Side-chain replacements in a nanobody against 7,8-dihydroneopterin aldolase

Target, 7,8-dihydroneopterin aldolase from the Terrabacteria group: MTQHHDRVRIQGLRLNCIIGLNEWERLVQQEVLIDITLHVDTRKAGESDDVSDTVNYRTVAKKVIEHVTGSRYKLVEALAENIARLSLEEPGAVAVEVSVRKPGAVRNADAVGVDITRRRAS

Starting binder, a 118-residue nanobody: EVQLVESGGRLVRTGGSLRLSCAASGSIDSILIVGWFRQAPGKEREVVALIRFGTGATWHADFVKGRFTISRDNAKNTVYLQMNSLKPEDTAVYYCAAQDPDTEEPYWGQGTQVTVSS

Predicted complex (target, then binder):
């Protein structure tokens, strides 16, 4: 049987950064929408009632906000990859799903972006 | 297709002020960034200011910072360039341009002449 992991979610982060290859995009900030879903095992935390046994989503959000607002990535894939790497620095997270979207980047679409999943290597 | 019409260019004295307008029409729902550009005779066109439609975020070239301000009126689909403390070096044809993510080339207006006299 495949074990189902519990999830801690940070949904709808609206941040401004430089993102894109276009000359104009290198100059003016744009909004990105970020969703982060951390895969955790909450059984130990549920048994202990100890925050050290689960993911501190506030710490993850703070790291991601600071990084993204100062970032100048060209590709949304690179932005997403670095958000995932930062998220997995949090102890207790075994995997992360990251969504990065650029609202209004394509005609007639609400947004375009990338969804990635990364697992802790060790 | 997007159409851009500039207006407001005229002769003005050094130190004066002027507001340029760029009215957008057509398939404008996908416009991401609108900018003001200028071209003096014998020189290359240069970017003056940009504004992102979704967020209102702006950028201004260093040579106009503190003097020019780009803005927009969402209700009128119009982008403005407020030009203060004008200098003779600001004399140029000013163009509005809009970027659509699906095309390689921006849409351009036909330009409006600004002349700053001593």
């Amino acid at each position: 049987m495949t074990q189902h992991h519990d999830r801690v979610r940070i949904q709808g982060l609206r941040l401004n950064c430089i993102i894109g290859l276009n000359e104009w995009e290198r100059l003016v900030q744009q909004e990105v929408l970020i969703d982060i879903t951390l895969h955790v095992d909450t059984r130990k935390a549920g048994e202990s009632d100890d925050v050290s046994d689960t993911v501190n989503y506030r710490t993850v959000a703070k790291k991601v906000i600071e990084h993204v607002t100062g970032s100048r990535y060209k590709l949304v894939e690179a932005l997403a990859e670095n958000i995932a790497r930062l998220s997995l620095e949090e102890p207790g997270a075994v995997a992360v799903e990251v969504s990065v979207r650029k609202p209004g980047a394509v005609r007639n679409a609400d947004a375009v972006g990338v969804d990635i999943t990364r697992r802790r290597a060790s | 297709e997007v159409q851009l019409v500039e207006s407001g260019g005229r002769l003005v004295r050094t130190g004066g002020s002027l507001r340029l307008s760029c009215a957008a029409s057509g398939s404008i729902d996908s416009i991401l960034i609108v900018g003001w550009f200028r071209q003096a005779p014998g020189k290359e066109r240069e970017v003056v200011a940009l504004i992102r439609f979704g967020t209102g975020a702006t950028w201004h070239a260093d040579f106009v910072k503190g003097r020019f301000t780009i803005s927009r009126d969402n209700a009128k689909n119009t982008v403005y360039l407020q030009m203060n403390s004008l200098k003779p070096e600001d004399t140029a044809v000013y163009y509005c341009a809009a970027q659509d993510p699906d095309t390689e080339e921006p849409y351009w207006g036909q330009g409006t002449q600004v002349t700053v006299s001593s």

The site comprises target helix residues W24, E25 and L27, strand residues Q30 and P103, and loop residues N22, V28, Q29 and G104 to R107. Numbering runs sequentially along each chain, without an antibody scheme. Nothing here is measured; all structures and outcomes are computed.

At the start, binder I33, F37, L50, A97, Q99 and P106 surround target W24, while binder W59 rests against target L27 and V28. Binder R52, P101 and S30 meet target Q30, V106 and R107, respectively. Each trial modifies the working design, the best design so far, and is compared with it.

Trial 1. W59V/Q99Y is a predicted regression from the working design. Binder W59 in CDR2 covers target L27 and V28, and binder Q99 in CDR3 hydrogen-bonds to target N22 while lying against W24. The variant cannot be placed reliably. Valine may cover too little of the nonpolar patch, or tyrosine may fit poorly beside the target's indole ring.

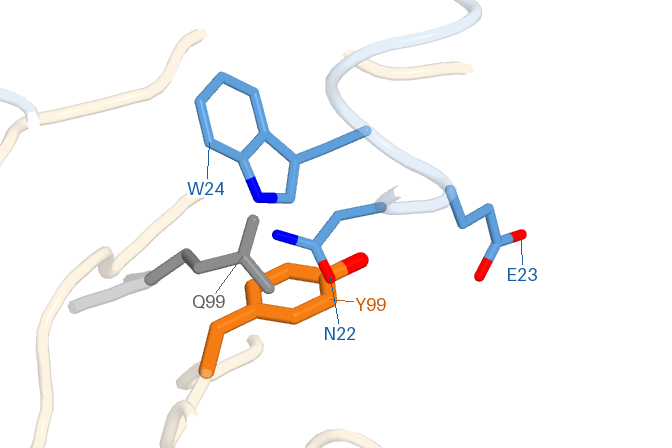
Q99Y near target N22, E23 and W24, with the old side chain gray, the new one orange and target residues blue. Each close-up shows one of several predicted models, with close polar atoms joined by dashes; the text counts only contacts that most of the models share.

Trial 2. In this model, S30R/A97V appears to leave the binder far worse at binding the target. Binder S30 in CDR1 hydrogen-bonds to target R107, and binder A97 in CDR3 touches target W24. The new contacts are uncertain, but an arginine facing another arginine could be repelled, and branched valine could crowd the tryptophan.

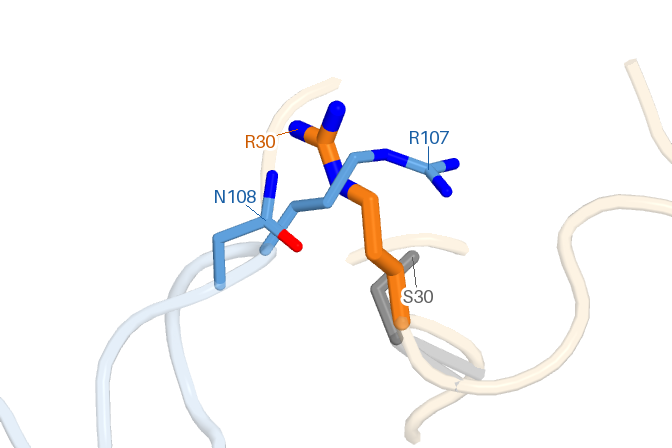
S30R near target R107 and N108, with the variant laid onto the earlier pose.

Trial 3. Predicted affinity for W59E/P101M is severely compromised. The replacements remove the binder's ring over target L27 and V28 and its CDR3 proline against target V106. No dependable arrangement emerges. A carboxylate is plausibly a poor partner for leucine and valine, although losing the proline's rigidity may also matter.

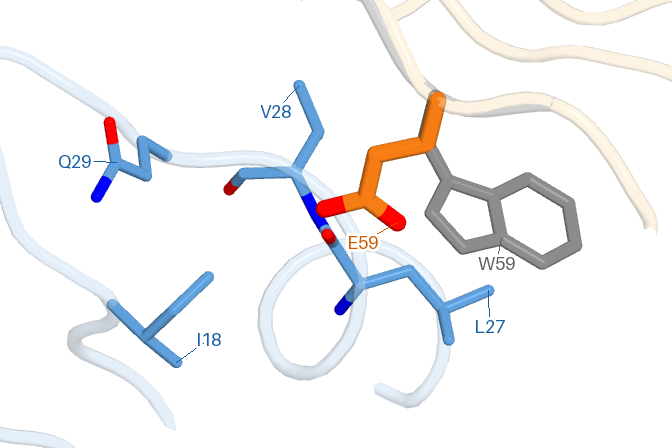
W59E near target L27, V28 and Q29, with the variant laid onto the earlier pose.

Trial 4. T55K/Q99G, applied to this binder, is expected to loosen binding. Binder T55 in CDR2 only grazes target N16, Q29 and E31, and where the lysine would lie is unresolved. Glycine at binder position 99 has no side chain to offer target N22 or W24, which may account for the decline.

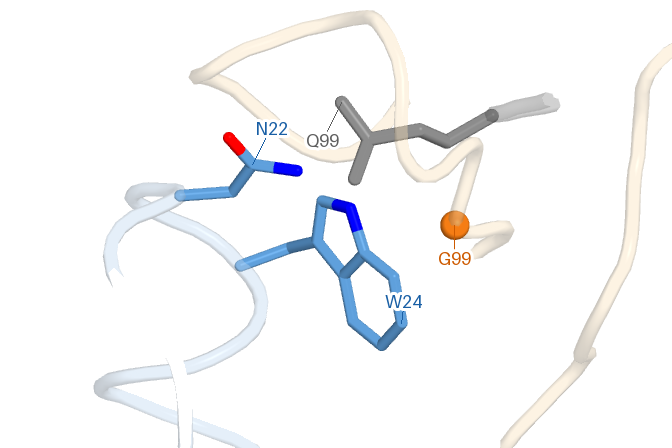
Q99G beside target N22 and W24.

Trial 5. G35K/R52Y is computed to be a step back from the working design. Binder G35 in CDR1 lies at the fringe of target W24, and binder R52 in CDR2 leans on target Q30. The variant's geometry is in doubt. Lysine may force bulk and charge into a tight space near the indole, but its effect cannot be separated from the tyrosine's.

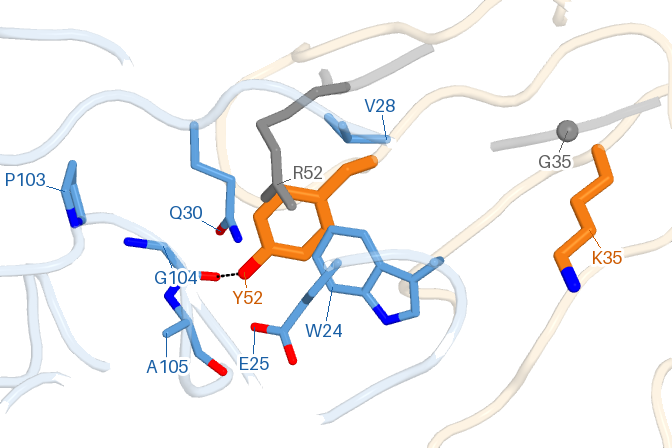
R52Y and G35K with target residues including W24, E25, V28 and Q30.

Trial 6. As modelled, I33K/P106Y leaves the nanobody worse at binding the target. Binder I33 in CDR1 and P106 in CDR3 both present compact nonpolar surfaces to target W24. Their successors cannot be located with confidence, though a charged lysine or a bulky tyrosine could disturb that enclosure.

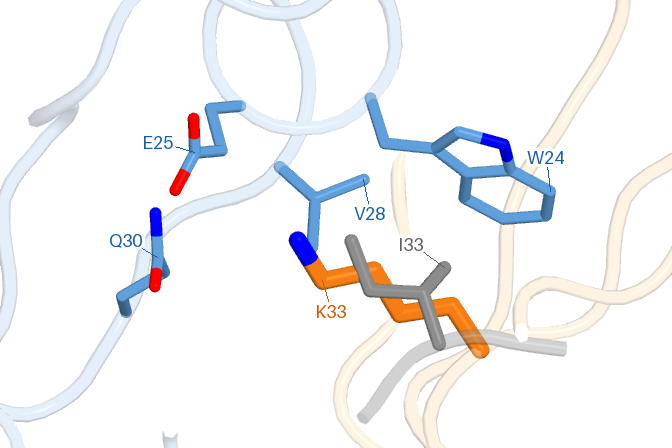
I33K near target W24, E25, V28 and Q30.

Trial 7. Computed affinity for T58L/P101V is reduced. Binder T58 in CDR2 brushes target V28, and binder P101 sits against target V106. Leucine and valine seem chemically suited to these nonpolar neighbours, yet the variant has no well-defined binding position. The contacts do not explain this result.

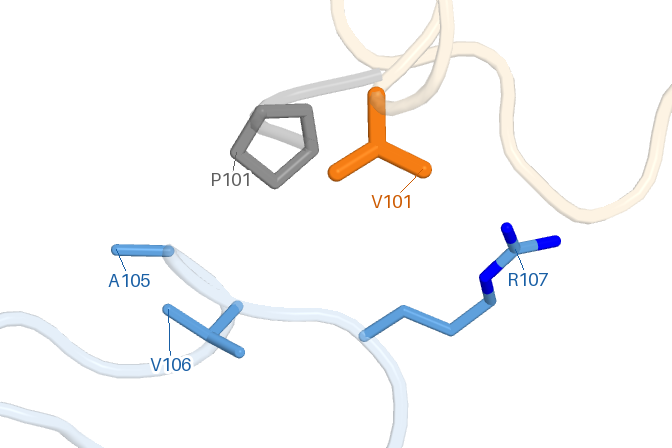
P101V beside target A105, V106 and R107.

Trial 8. L50I/D102E yields what is predicted to be a looser binder. Binder L50 in CDR2 meets target W24 and L27, whereas binder D102 in CDR3 hardly reaches target R107. Both replacements are conservative, but the resulting complex is uncertain. Moving the side-chain branch toward the backbone at position 50 might spoil a close fit against the helix.

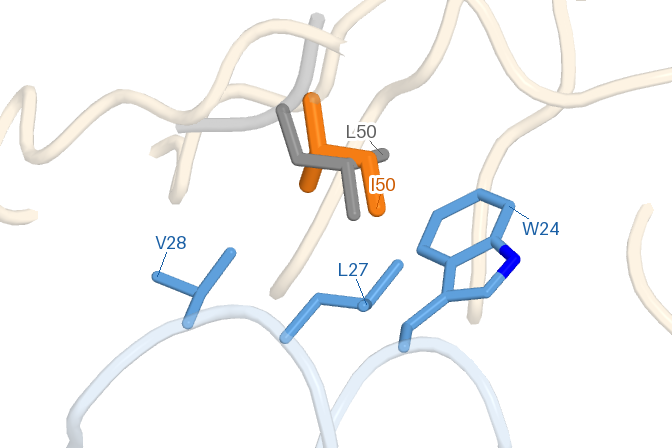
L50I beside target W24, L27 and V28.

Trial 9. Q99R/P101E brings essentially no predicted change from the working design. Binder R99 keeps the hydrogen bond to target N22 and the contact with W24, and also lies against N22. Like glutamine, arginine has a flexible stem and a polar tip, which may let it fill the same role. Binder E101 only skims target A105 and V106, giving up the proline's closer contact. The effects may be small or may cancel, and the pair is not kept.

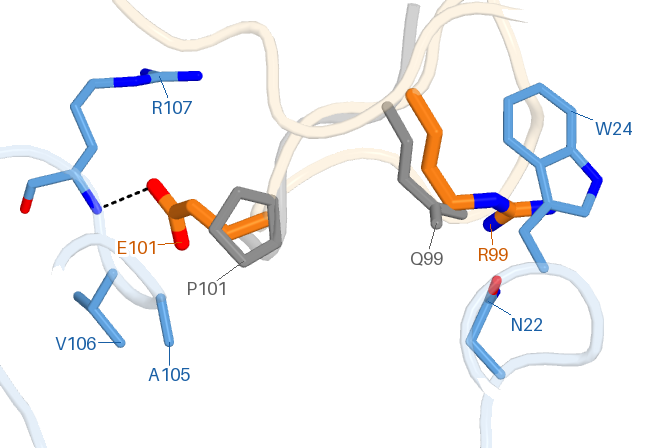
Q99R and P101E with target N22, W24, A105, V106 and R107.

Trial 10. In the model, S30A/L50P makes the nanobody much worse at binding. Alanine lacks the hydroxyl of binder S30, a hydrogen-bonding partner of target R107. Proline lacks the reach of binder L50 toward target W24 and L27 and could distort its strand. Without a trustworthy structure, either explanation remains possible.

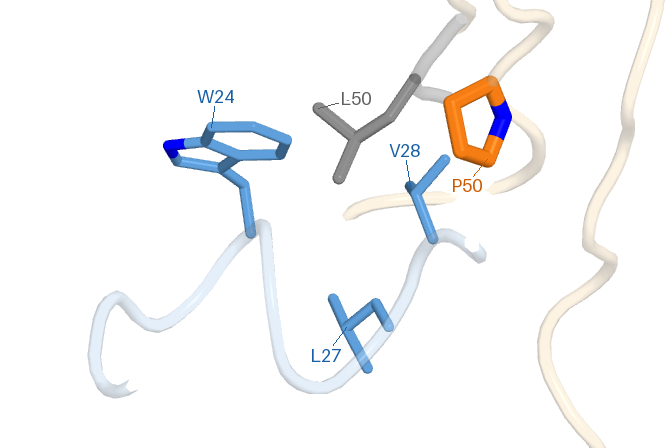
L50P near target W24, L27 and V28, with the variant laid onto the earlier pose.

Trial 11. Expected affinity for A97M/Q99W is compromised. Binder A97 and Q99 both border target W24, and both replacements add bulk. The variant's placement is unclear, but the larger side chains may take up room that the target's ring needs.

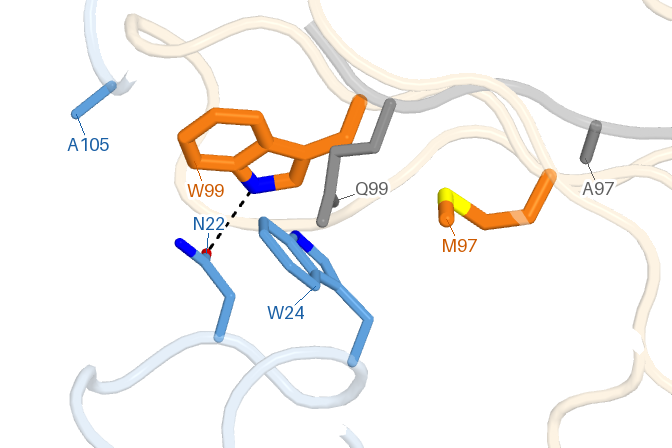
Q99W and A97M near target N22, W24 and A105.

Trial 12. G54L/P101E, applied to this binder, yields a tighter predicted binder. Binder G54 in CDR2 has no lasting target contact, whereas L54 rests on target V106 and R107. Binder E101 gives up the proline's contact with target V106. The binder also shifts, so that its D29 lies against target R107 in a salt bridge and its I33 reaches target E25. Because P101E also appears in the neutral trial 9, the leucine's added nonpolar surface is the likelier cause, though neither replacement is tested alone. Both enter the working design.

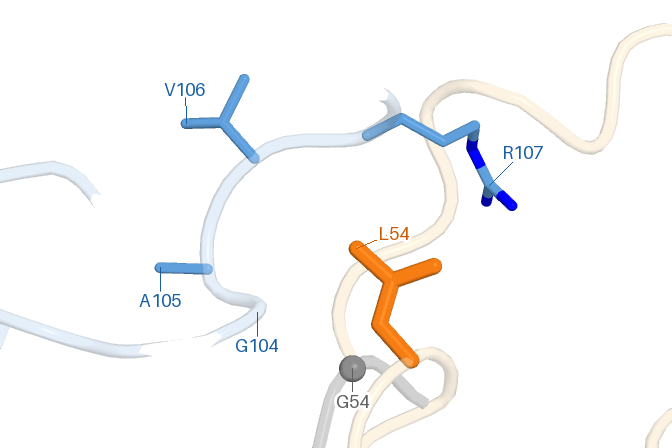
G54L near target G104, A105, V106 and R107, with the old binder laid onto the new pose.

Trial 13. G35Y/L54Y is a large predicted regression from the working design. One tyrosine replaces the binder's glycine at the edge of target W24, and the other its leucine against target V106 and R107. Neither can be positioned reliably. Crowding at binder position 35 would fit both this result and trial 5, but a rigid ring at 54 could also be responsible.

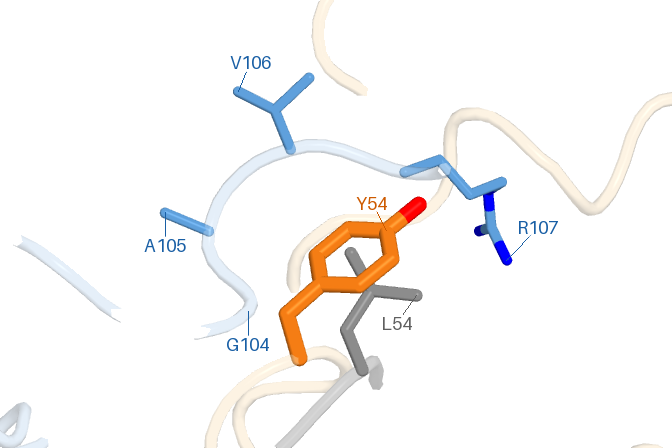
L54Y near target G104 to R107, with the variant laid onto the earlier pose.

Trial 14. In this model, I28W/R52H appears to weaken binding. Binder I28 in CDR1 scarcely meets target R107, while W28 forms a backbone hydrogen bond with it. In the working design, binder R52 forms a salt bridge with target E25, touches V28 and Q30, and hydrogen-bonds to Q30; the shorter H52 retains only the Q30 interactions. Binder D29 also loses its salt bridge to target R107. These losses may outweigh the new hydrogen bond.

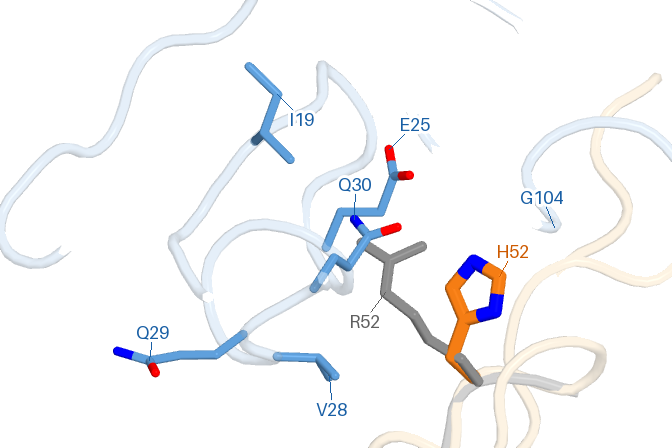
R52H with target residues including E25, V28 and Q30.

Trial 15. Predicted affinity for R52L/F53W is improved. Binder L52 stays against target V28 and Q30, although the arginine's salt bridge and hydrogen bond are gone. Binder position 53, also in CDR2, only grazes target R107 with either ring. Nonpolar contact with target V28, which H52 lacks, may matter more here than charge pairing, but an indirect contribution from W53 cannot be excluded. Both replacements are carried forward.

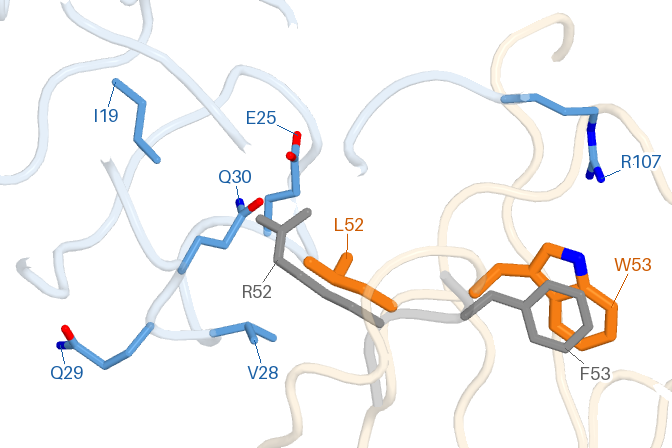
R52L and F53W with target residues including E25, V28, Q30 and R107.

Trial 16. I33Y/W59Q is expected to yield a far looser binder. Binder I33 adjoins target W24, and binder W59 still covers target L27 and V28. The variant settles into no convincing arrangement. Tyrosine may be too large at 33, and glutamine, like valine and glutamate before it, may lack the broad nonpolar face useful at 59.

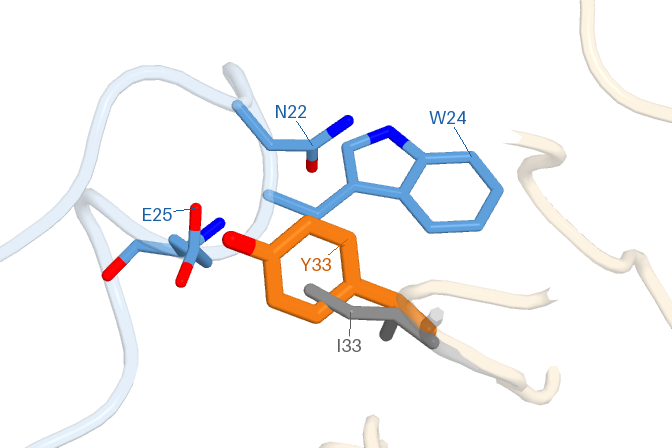
I33Y near target N22, W24 and E25, with the variant laid onto the earlier pose.

Trial 17. L32V/A57G is computed to fall far behind the working design. Binder L32 in CDR1 lies against target N22, whereas the shorter V32 makes no persistent contact. Binder A57 in CDR2 lightly touches target V28 and Q29, and G57 brushes only V28. These modest losses do not fully explain so large a decline; glycine may also make the loop more flexible.

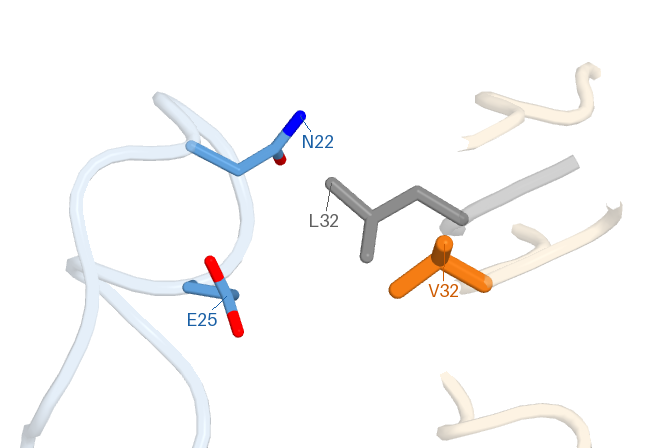
L32V near target N22 and E25.

Trial 18. As modelled, A97M/Q99M leaves the nanobody far worse at binding the target. Binder A97 and Q99 both still flank target W24, and the methionines' contacts cannot be established. Crowding at 97 would agree with trials 2 and 11, while the loss of a polar tip at 99 may contribute.

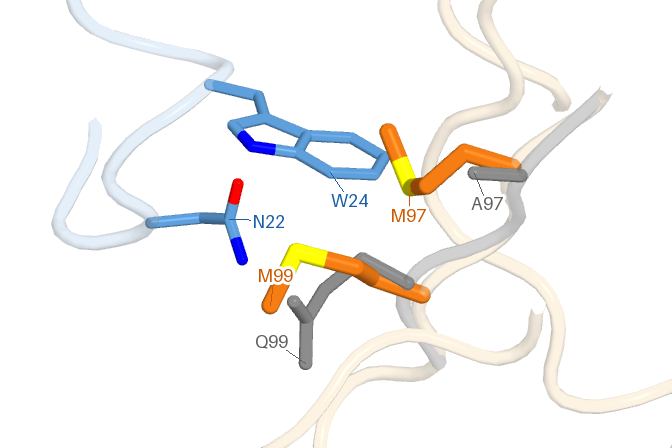
Q99M and A97M near target N22 and W24, with the variant laid onto the earlier pose.

The best design overall is that of trial 15, which carries R52L/F53W/G54L/P101E: EVQLVESGGRLVRTGGSLRLSCAASGSIDSILIVGWFRQAPGKEREVVALILWLTGATWHADFVKGRFTISRDNAKNTVYLQMNSLKPEDTAVYYCAAQDEDTEEPYWGQGTQVTVSS

It is predicted to bind far better than the starting design, and its modelled interface is of moderate confidence.

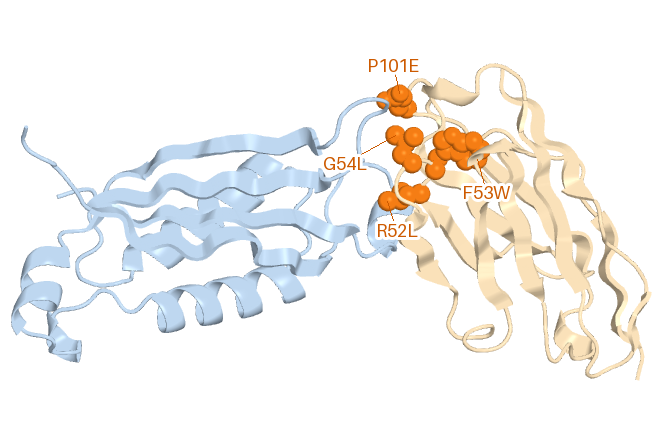
The final complex, with the target pale blue, the binder pale orange and side chains that differ from the start as orange spheres.

The predictions favor a close, largely nonpolar enclosure for target W24, formed by binder I33, framework F37, L50, A97, Q99 and P106. Nearby, binder L50 and the broad ring of W59 cover target L27 and V28, and binder L32 reaches target N22. They also favor aliphatic side chains in CDR2, with L52 against target V28 and Q30 and L54 against target V106 and R107. Binder T55 meets target G104, and the acidic binder D29 pairs with target R107.

Because replacements come in pairs, preferences at single positions remain inferences. On the binder, the predictions favor small residues at 35 and 97 and a flexible, polar-tipped glutamine or arginine at 99. They argue against crowding target W24, placing lysine or tyrosine at binder position 33, reshaping binder L50, or trading binder W59 for a smaller or polar side chain.